Biochemist: The target is a polyhydroxyalkanoic acid system family protein from Myxococcota, or possibly one domain of it: MKYSVKHGLADTSRVRLVVEKAYSAYEERLRDYRPSIDWTGDQQAKIGFTVMSQSVSAELEFDEQELRIDGKVPFLFRPFQGKIESVLGREMDKWLEKARNGEI

The binder is a nanobody, numbered sequentially along its chain, and it starts as: QVQLVESGGGLVQAGGSLRLSCAASGSETIFDVIGWYRQAPGKQRDFLAVISPFGPTNYADSVKGRFTISRDNAKNTAYLQMNSLKVEDTAVYYCAALNFDVYFPRYWGQGTQVTVSS

The predicted pose of the binder on its target:
């Protein structure tokens, strides 16, 4: 599962702020899925969830132009990858738009 | 309103078998994922098995080879066939269901008691 977007922000510190704010906003709402984030570098993070006792993970990275997410879903969840990608894309676009407009 | 109702629990001798059912009501669509869990007194709820509508399954190691999850999408019902039952399988058994959408809602049944006697 892969997602990529040109973020349209001034620099990578702005992108990191967006990621941190988005994670914080969803952490409580998605508490039942035990979300986690582990920053492995200034511009790289590992995100994890547990859904129906199955581990789901993603690697997030960004540079001056793009934000990229590479997610791994269990084989059992692969038929739903399109639904998951669609939700991810809509939510990320929402957060990036807030940042471009100065709302974050 | 969506409700999950488990049935088929009861008392059974060790070595015996039971088949649990989980029927969904109030939903016109098939759940994307259905799973079975159990909780013994004083313990955390344990994962047992999970199934997608297309057949792929996963099982906890403790029940692999003894338990089989299946589903009948036309009846919006899932099953747990439990064979070679042991006293340690005594627990309340719960089904859970999930649809992948914006909020990933998860539903739980009320539970059905399974008691395995020696």
């Amino acid at each position: 599962m892969k997602y990529s977007v040109k973020h349209g922000l001034a620099d990578t510190s702005r992108v990191r702020l967006v990621v941190e704010k988005a994670y914080s906003a969803y952490e409580e709402r998605l508490r039942d899925y035990r979300p986690s984030i582990d920053w492995t570098g200034d511009q790289q993070a590992k995100i994890g969830f547990t859904v129906m006792s199955q581990s789901v993970s993603a690697e997030l990275e960004f540079d001056e132009q793009e934000l990229r997410i590479d997610g791994k879903v269990p084989f059992l969840f692969r038929p739903f990858q399109g639904k998951i990608e669609s939700v991810l894309g809509r939510e990320m676009d929402k957060w990036l738009e807030k940042a471009r407009n100065g709302e974050i | 309103q969506v409700q999950l109702v488990e049935s088929g629990g009861g008392l059974v001798q060790a070595g015996g078998s039971l088949r649990l059912s989980c029927a969904a009501s109030g939903s016109e669509t098939i759940f994307d994922v259905i799973g079975w869990y159990r909780q013994a007194p004083g313990k955390q709820r344990d994962f047992l098995a999970v199934i997608s509508p297309f057949g792929p399954t996963n099982y906890a190691d403790s029940v692999k080879g003894r338990f089989t999850i299946s589903r009948d999408n036309a009846k919006n019902t899932a099953y747990l066939q439990m064979n070679s039952l042991k006293v340690e399988d005594t627990a309340v058994y719960y089904c859970a269901a999930l649809n992948f959408d914006v909020y990933f809602p998860r539903y739980w049944g009320q539970g059905t008691q399974v008691t395995v006697s020696s």

Where does it sit?

Structural biologist: The structures and binding effects here are all computed, and none is measured. The nanobody covers a largely hydrophobic patch that includes target Y33, M52, L76, F77 and F80. Its CDR1 forms a salt bridge to target K83, CDR2 lies along target F75 to F80, and CDR3 reaches from target Y33 across to I84. This design is our first baseline.

Biochemist: The first step swaps D to G at position 32 and G to S at position 35. Is binding increased, decreased or unchanged?

Structural biologist: Greatly decreased, in the prediction, with no reliable pose. Binder D32 in CDR1 pairs with target K83 and rests on F80, while binder G35 only grazes target M52. Glycine cannot make that salt bridge, a plausible cause, though the serine may contribute.

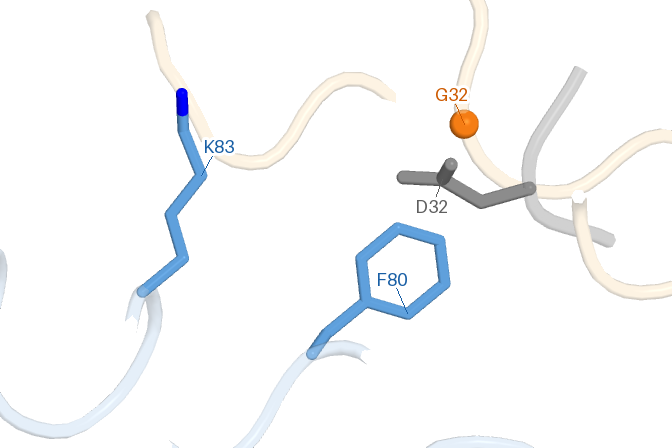
D to G at position 32 beside target F80 and K83, with the old side chain gray, the new one orange and target residues blue. Only one of the repeated predictions is pictured each time, with dashes for its possible hydrogen bonds; the text counts only contacts that most of the models share.

Biochemist: Is I to L at position 34, with V to Y at position 50, an upgrade?

Structural biologist: No, a large predicted downgrade, and the docking becomes uncertain. Binder I34 hardly meets target M52, but V50 in CDR2 sits against target L76, where a tyrosine ring may not fit.

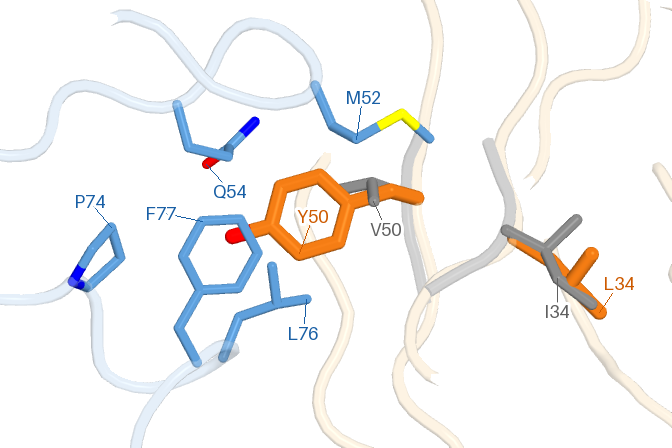
V to Y at position 50 and I to L at position 34, overlaid on the earlier pose near target M52, L76 and F77.

Biochemist: Sum up the consequence of S to N at position 52 with V to Y at position 102.

Structural biologist: Enhanced predicted binding, so this becomes the baseline. Binder N52 keeps serine's contact with target L76, hydrogen-bonds to that residue's backbone and reaches F80. An amide can satisfy an exposed backbone group among greasy side chains, which may explain the gain. Binder Y102 finds no stable partner, though its share cannot be separated.

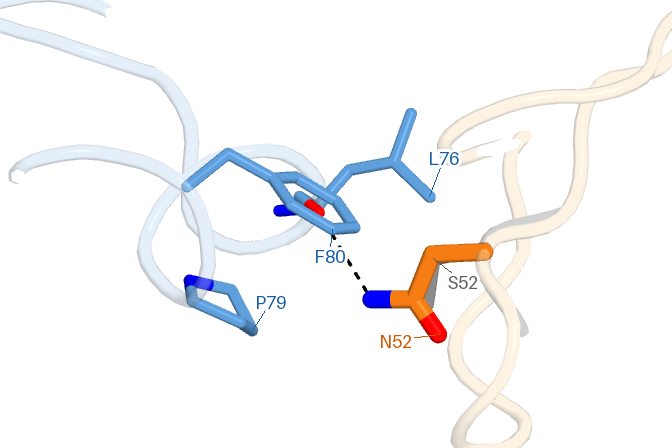
S to N at position 52, with target L76, P79 and F80.

Biochemist: What are D to Q at position 32 and V to L at position 50 likely to do?

Structural biologist: Likely diminish binding sharply, and no convincing pose emerges. Glutamine lacks the charge that complements target K83, and leucine may crowd target M52 and L76, where valine fits. Either could be responsible.

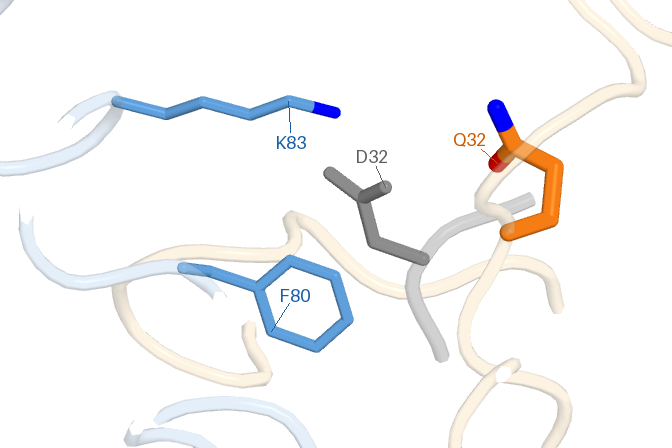
D to Q at position 32, overlaid on the earlier pose beside target F80 and K83.

Biochemist: Does I to V at position 34, with F to I at position 104, strengthen binding?

Structural biologist: Yes, it is predicted to, and both swaps join the baseline. Position 34 still only brushes target M52. In CDR3, position 104 keeps its backbone hydrogen bond to target Y33, but its side chain moves from target I84 and V87 onto Y33. Binder Y102 gains a hydrogen bond to target E91, while binder D101 loses a salt bridge to K83. The smaller side chain may let the loop settle differently.

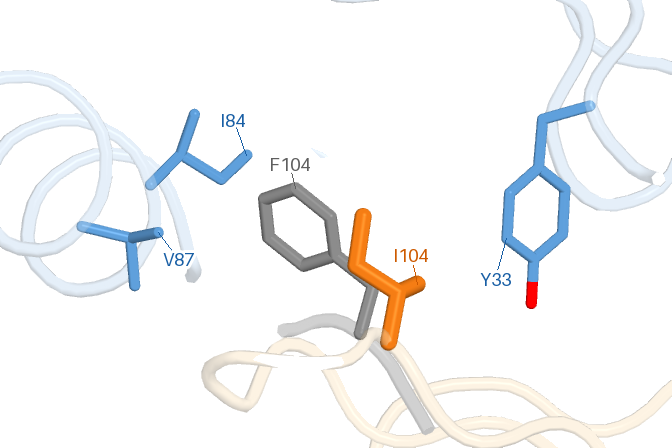
F to I at position 104, with target Y33, I84 and V87.

Biochemist: How would you classify Y to S at position 103 with R to F at position 106?

Structural biologist: Predicted binding is decreased, so the baseline stands. Binder Y103 leans on target R29, and serine holds no lasting contact. Binder F106 stays on target Y33 and M52 and adds a backbone hydrogen bond to Y33, but gives up arginine's salt bridge to target D32. Either loss could matter.

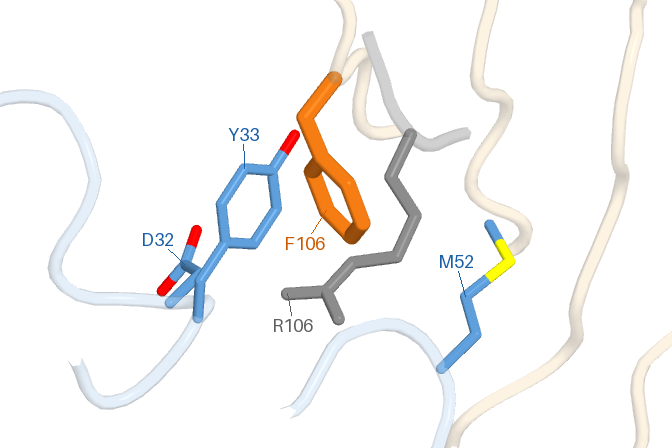
R to F at position 106, with target D32, Y33 and M52.

Biochemist: Is D to G at position 32, with L to G at position 98, an upgrade?

Structural biologist: No, a steep predicted downgrade, without a dependable pose. Besides removing the charge facing target K83, it strips away the CDR3 side chain covering target Y33, V51 and M52. Glycines may also loosen both loops.

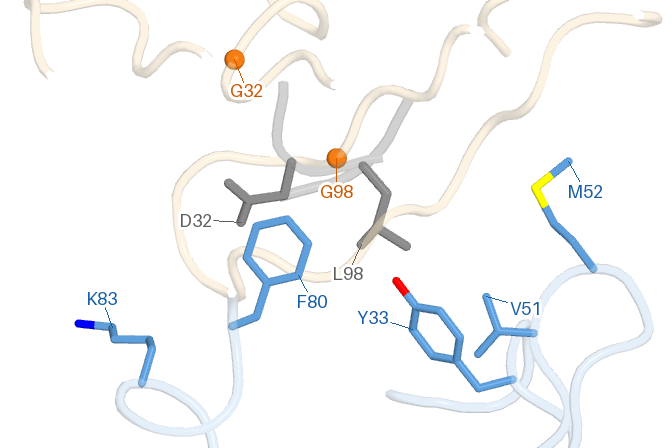
L to G at position 98 and D to G at position 32, with target Y33, V51, M52, F80 and K83.

Biochemist: What follows from P to Q at position 56 and F to I at position 100?

Structural biologist: Reduced binding, as modelled. Binder Q56 meets target F75 as proline does. Binder F100, however, spans target V51, F77, F80, K83 and I84, and isoleucine retains only F80 and K83. That points to the missing ring, though binder Y102 also leaves target E91.

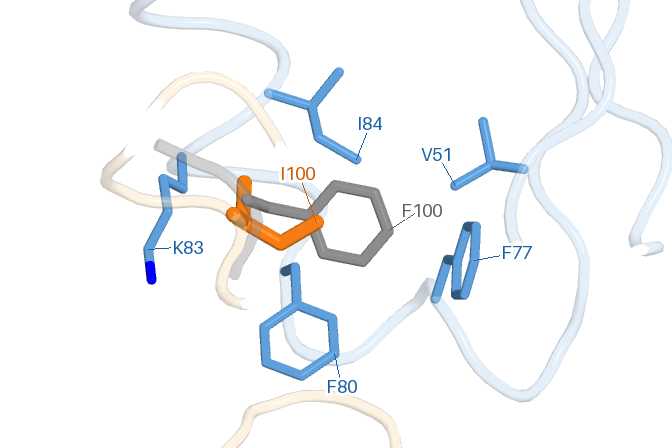
F to I at position 100, with target V51, F77, F80, K83 and I84.

Biochemist: What should I expect from V to I at position 50 and F to I at position 54?

Structural biologist: Likely diminished binding. Binder I50 trades target M52 and L76 for the polar Q54, and binder I54 scarcely reaches target P79, where phenylalanine makes good contact. Aromatic rings pair well with proline, so both swaps may cost hydrophobic contact.

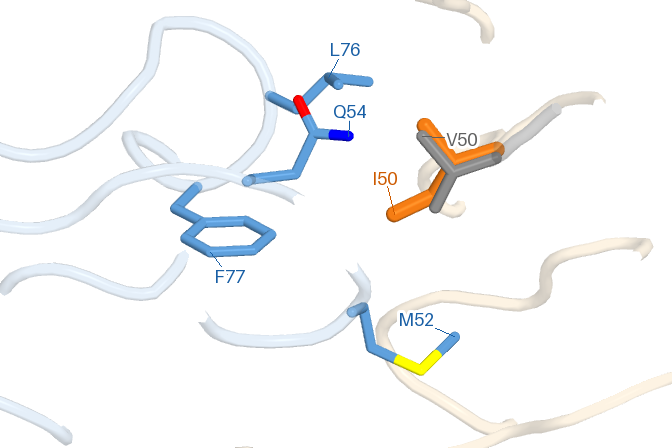
V to I at position 50, with target M52, Q54, L76 and F77.

Biochemist: Does L to V at position 98, with R to F at position 106, strengthen binding?

Structural biologist: Yes, predicted binding strengthens, and this is the new baseline. Binder V98 keeps only target Y33, while F106 covers target D32, Y33, V51 and M52, with a backbone hydrogen bond to D32 replacing the salt bridge. Valine may leave room for the ring. Since F106 also appears in a losing step, its value seems to depend on its neighbours, perhaps V98 or the retained Y103.

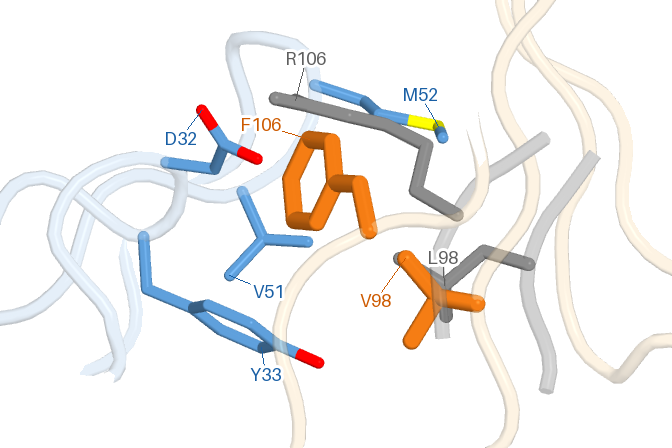
R to F at position 106 and L to V at position 98, with target D32, Y33, V51 and M52.

Biochemist: Where do V to M at position 34 and P to S at position 53 leave binding?

Structural biologist: Essentially unchanged in the prediction, so we keep the baseline. Position 34 remains marginal to target M52. Binder S53 largely lets go of target F80, but binder F54 moves onto it, perhaps compensating.

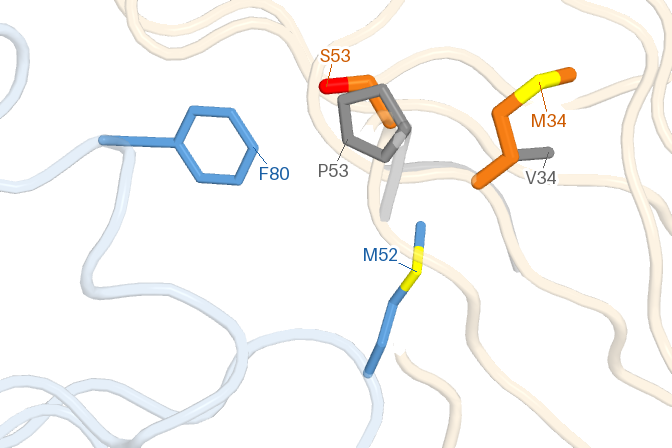
P to S at position 53 and V to M at position 34, with target M52 and F80.

Biochemist: Is N to K at position 58, with F to I at position 100, an upgrade?

Structural biologist: No, a predicted downgrade. Binder position 58 only skims target Q54 and L76 either way. Binder I100 keeps target F77, F80 and I84 this time and adds K83, so its own contacts do not explain the drop. The salt bridge from binder D32 to K83 disappears, which might.

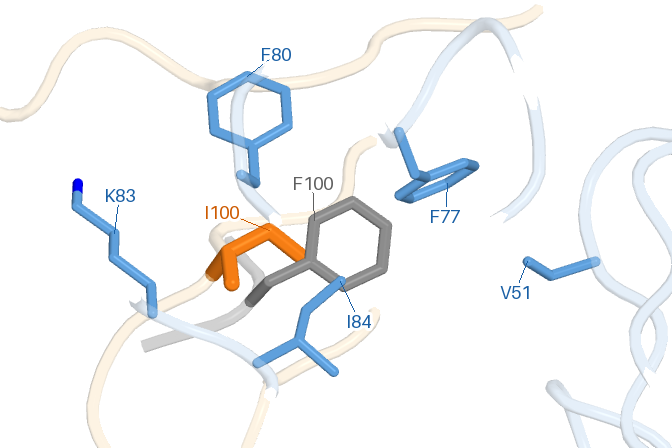
F to I at position 100, with target V51, F77, F80, K83 and I84.

Biochemist: Summarise the effect of N to W at position 52 with D to E at position 101.

Structural biologist: Reduced predicted binding. Binder W52 spreads over target V51, Q54, L76, F77 and F80 but loses the hydrogen bond to the L76 backbone. Binder E101 touches target K83 without the salt bridge that D101 makes in this baseline. Extra bulk apparently fails to repay those polar interactions.

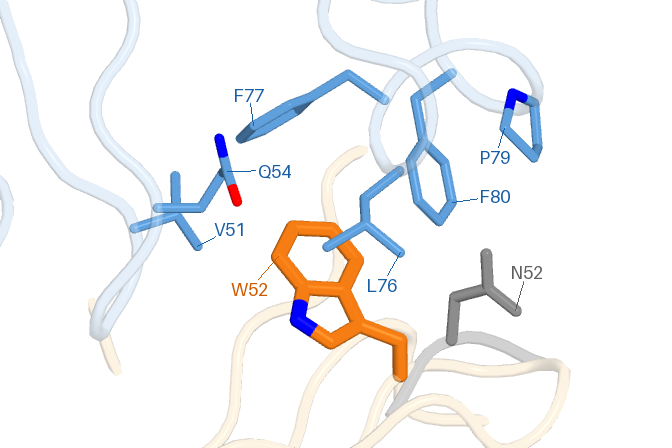
N to W at position 52, with target V51, Q54, L76, F77 and F80.

Biochemist: What are V to G at position 33 and N to D at position 52 likely to do?

Structural biologist: Likely weaken binding severely, and the pose is no longer trustworthy. Glycine removes the CDR1 side chain touching target M52 and F77. Aspartate lacks asparagine's hydrogen-bond donor and would put a charge beside target L76 and F80. Both are plausible causes.

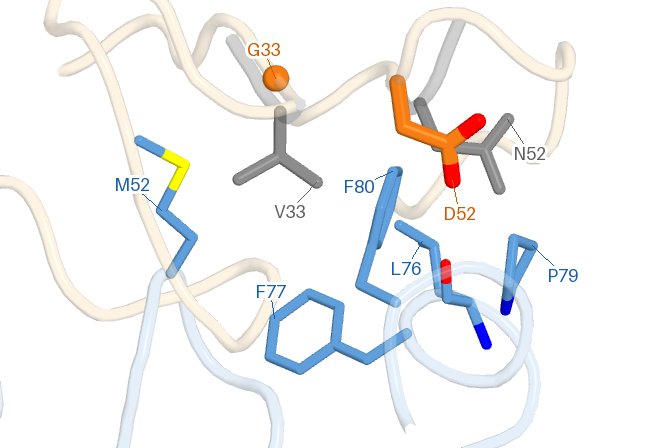
N to D at position 52 and V to G at position 33, overlaid on the earlier pose near target M52, L76, F77 and F80.

Biochemist: Does D to R at position 32, with F to L at position 100, strengthen binding?

Structural biologist: No, predicted binding gets much weaker. Both new side chains hold only target F80, with L100 giving up F77 and I84. The salt bridges from binder D32 and D101 to target K83 vanish, as might be expected with a positive arginine near that lysine.

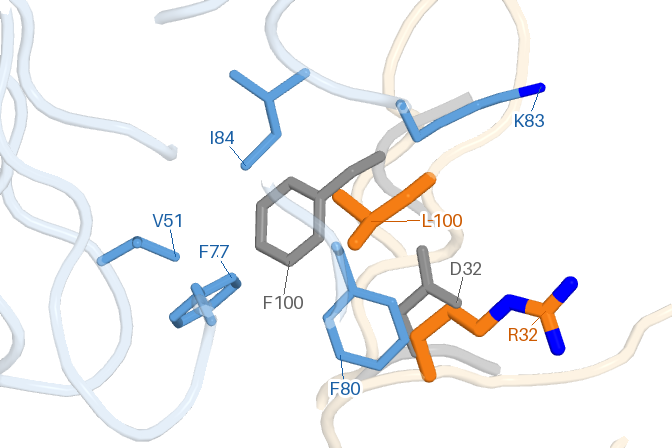
F to L at position 100 and D to R at position 32, with target F77, F80, K83 and I84.

Biochemist: Classify T to L at position 57 with F to I at position 100.

Structural biologist: Strongly decreased binding is predicted. Binder L57 gains contact with target F75 and L76, but I100 exchanges target I84 for K83, binder D32 loses its salt bridge, and binder N52 no longer lies against L76. The leucine may shift CDR2, although that is only an inference.

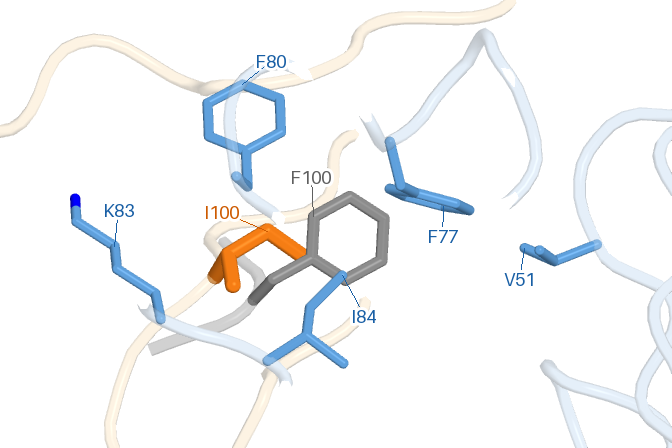
F to I at position 100, with target F77, F80, K83 and I84.

Biochemist: Is V to R at position 34, with F to Y at position 100, an upgrade?

Structural biologist: No, a major predicted downgrade, with no credible pose. Tyrosine would bring a hydroxyl among target F77, F80 and I84. Position 34 makes little target contact, but arginine there could disturb the nanobody's own fold, so the blame stays open.

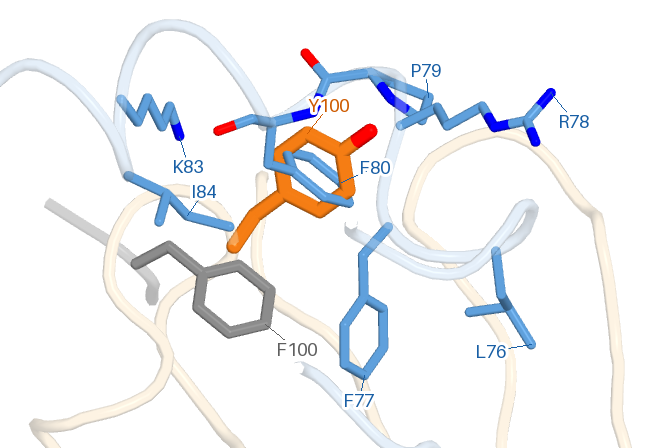
F to Y at position 100, overlaid on the earlier pose near target F77, F80, K83 and I84.

Biochemist: And the consequence of F to W at position 100 with F to Y at position 106?

Structural biologist: Reduced binding, by the prediction. Binder W100 keeps phenylalanine's contacts and extends to target Y33, V51 and K83. Binder Y106, though, loses target V51, M52 and the backbone hydrogen bond to target D32. The larger ring may crowd it out, or its hydroxyl may suit that greasy surface poorly.

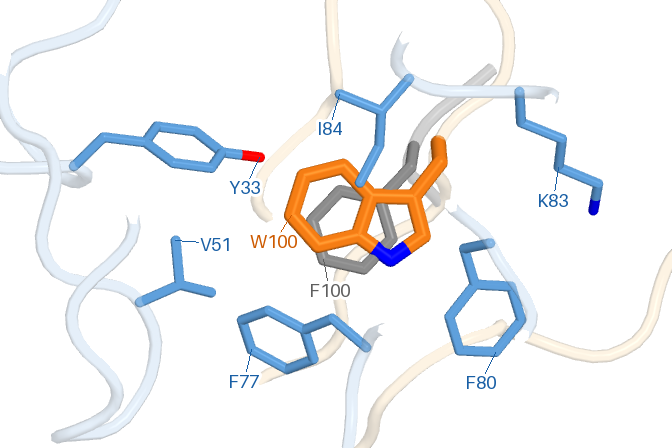
F to W at position 100, with target Y33, V51, F77, F80, K83 and I84.

Biochemist: Which design is best overall?

Structural biologist: The baseline from the tenth step, carrying V34, N52, V98, Y102, I104 and F106. Its modelled interface is confident, and its predicted binding is far better than the start's. Its sequence is: QVQLVESGGGLVQAGGSLRLSCAASGSETIFDVVGWYRQAPGKQRDFLAVINPFGPTNYADSVKGRFTISRDNAKNTAYLQMNSLKVEDTAVYYCAAVNFDYYIPFYWGQGTQVTVSS

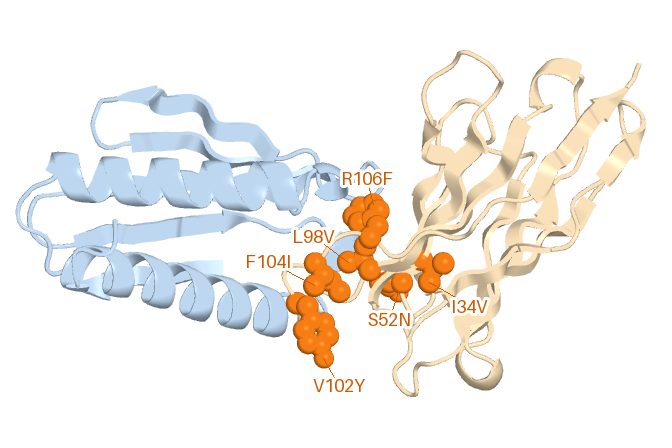
The whole final complex, with the target pale blue, the binder pale orange and side chains that differ from the start as orange spheres.

Biochemist: So what does this target want from a binder?

Structural biologist: The predictions favor close hydrophobic fit with well-placed polar anchors, though the swaps come in pairs, so individual credit is inferred. On the binder, they favor phenylalanine at 100 against target F77, F80 and I84, aspartates at 32 and 101 facing target K83, and asparagine at 52 for the L76 backbone. Valines at 33 and 50 suit target M52 and its neighbours, while F54 and Y103 supply rings at the edges. Binder V98 with F106 covers target Y33, V51 and M52, with I104 alongside.

They disfavor removing or reversing the charge at binder position 32, enlarging 50, putting bulk or charge at 52, cutting 33 or 98 down to glycine, and replacing F100, even with a larger ring that touches more of the target.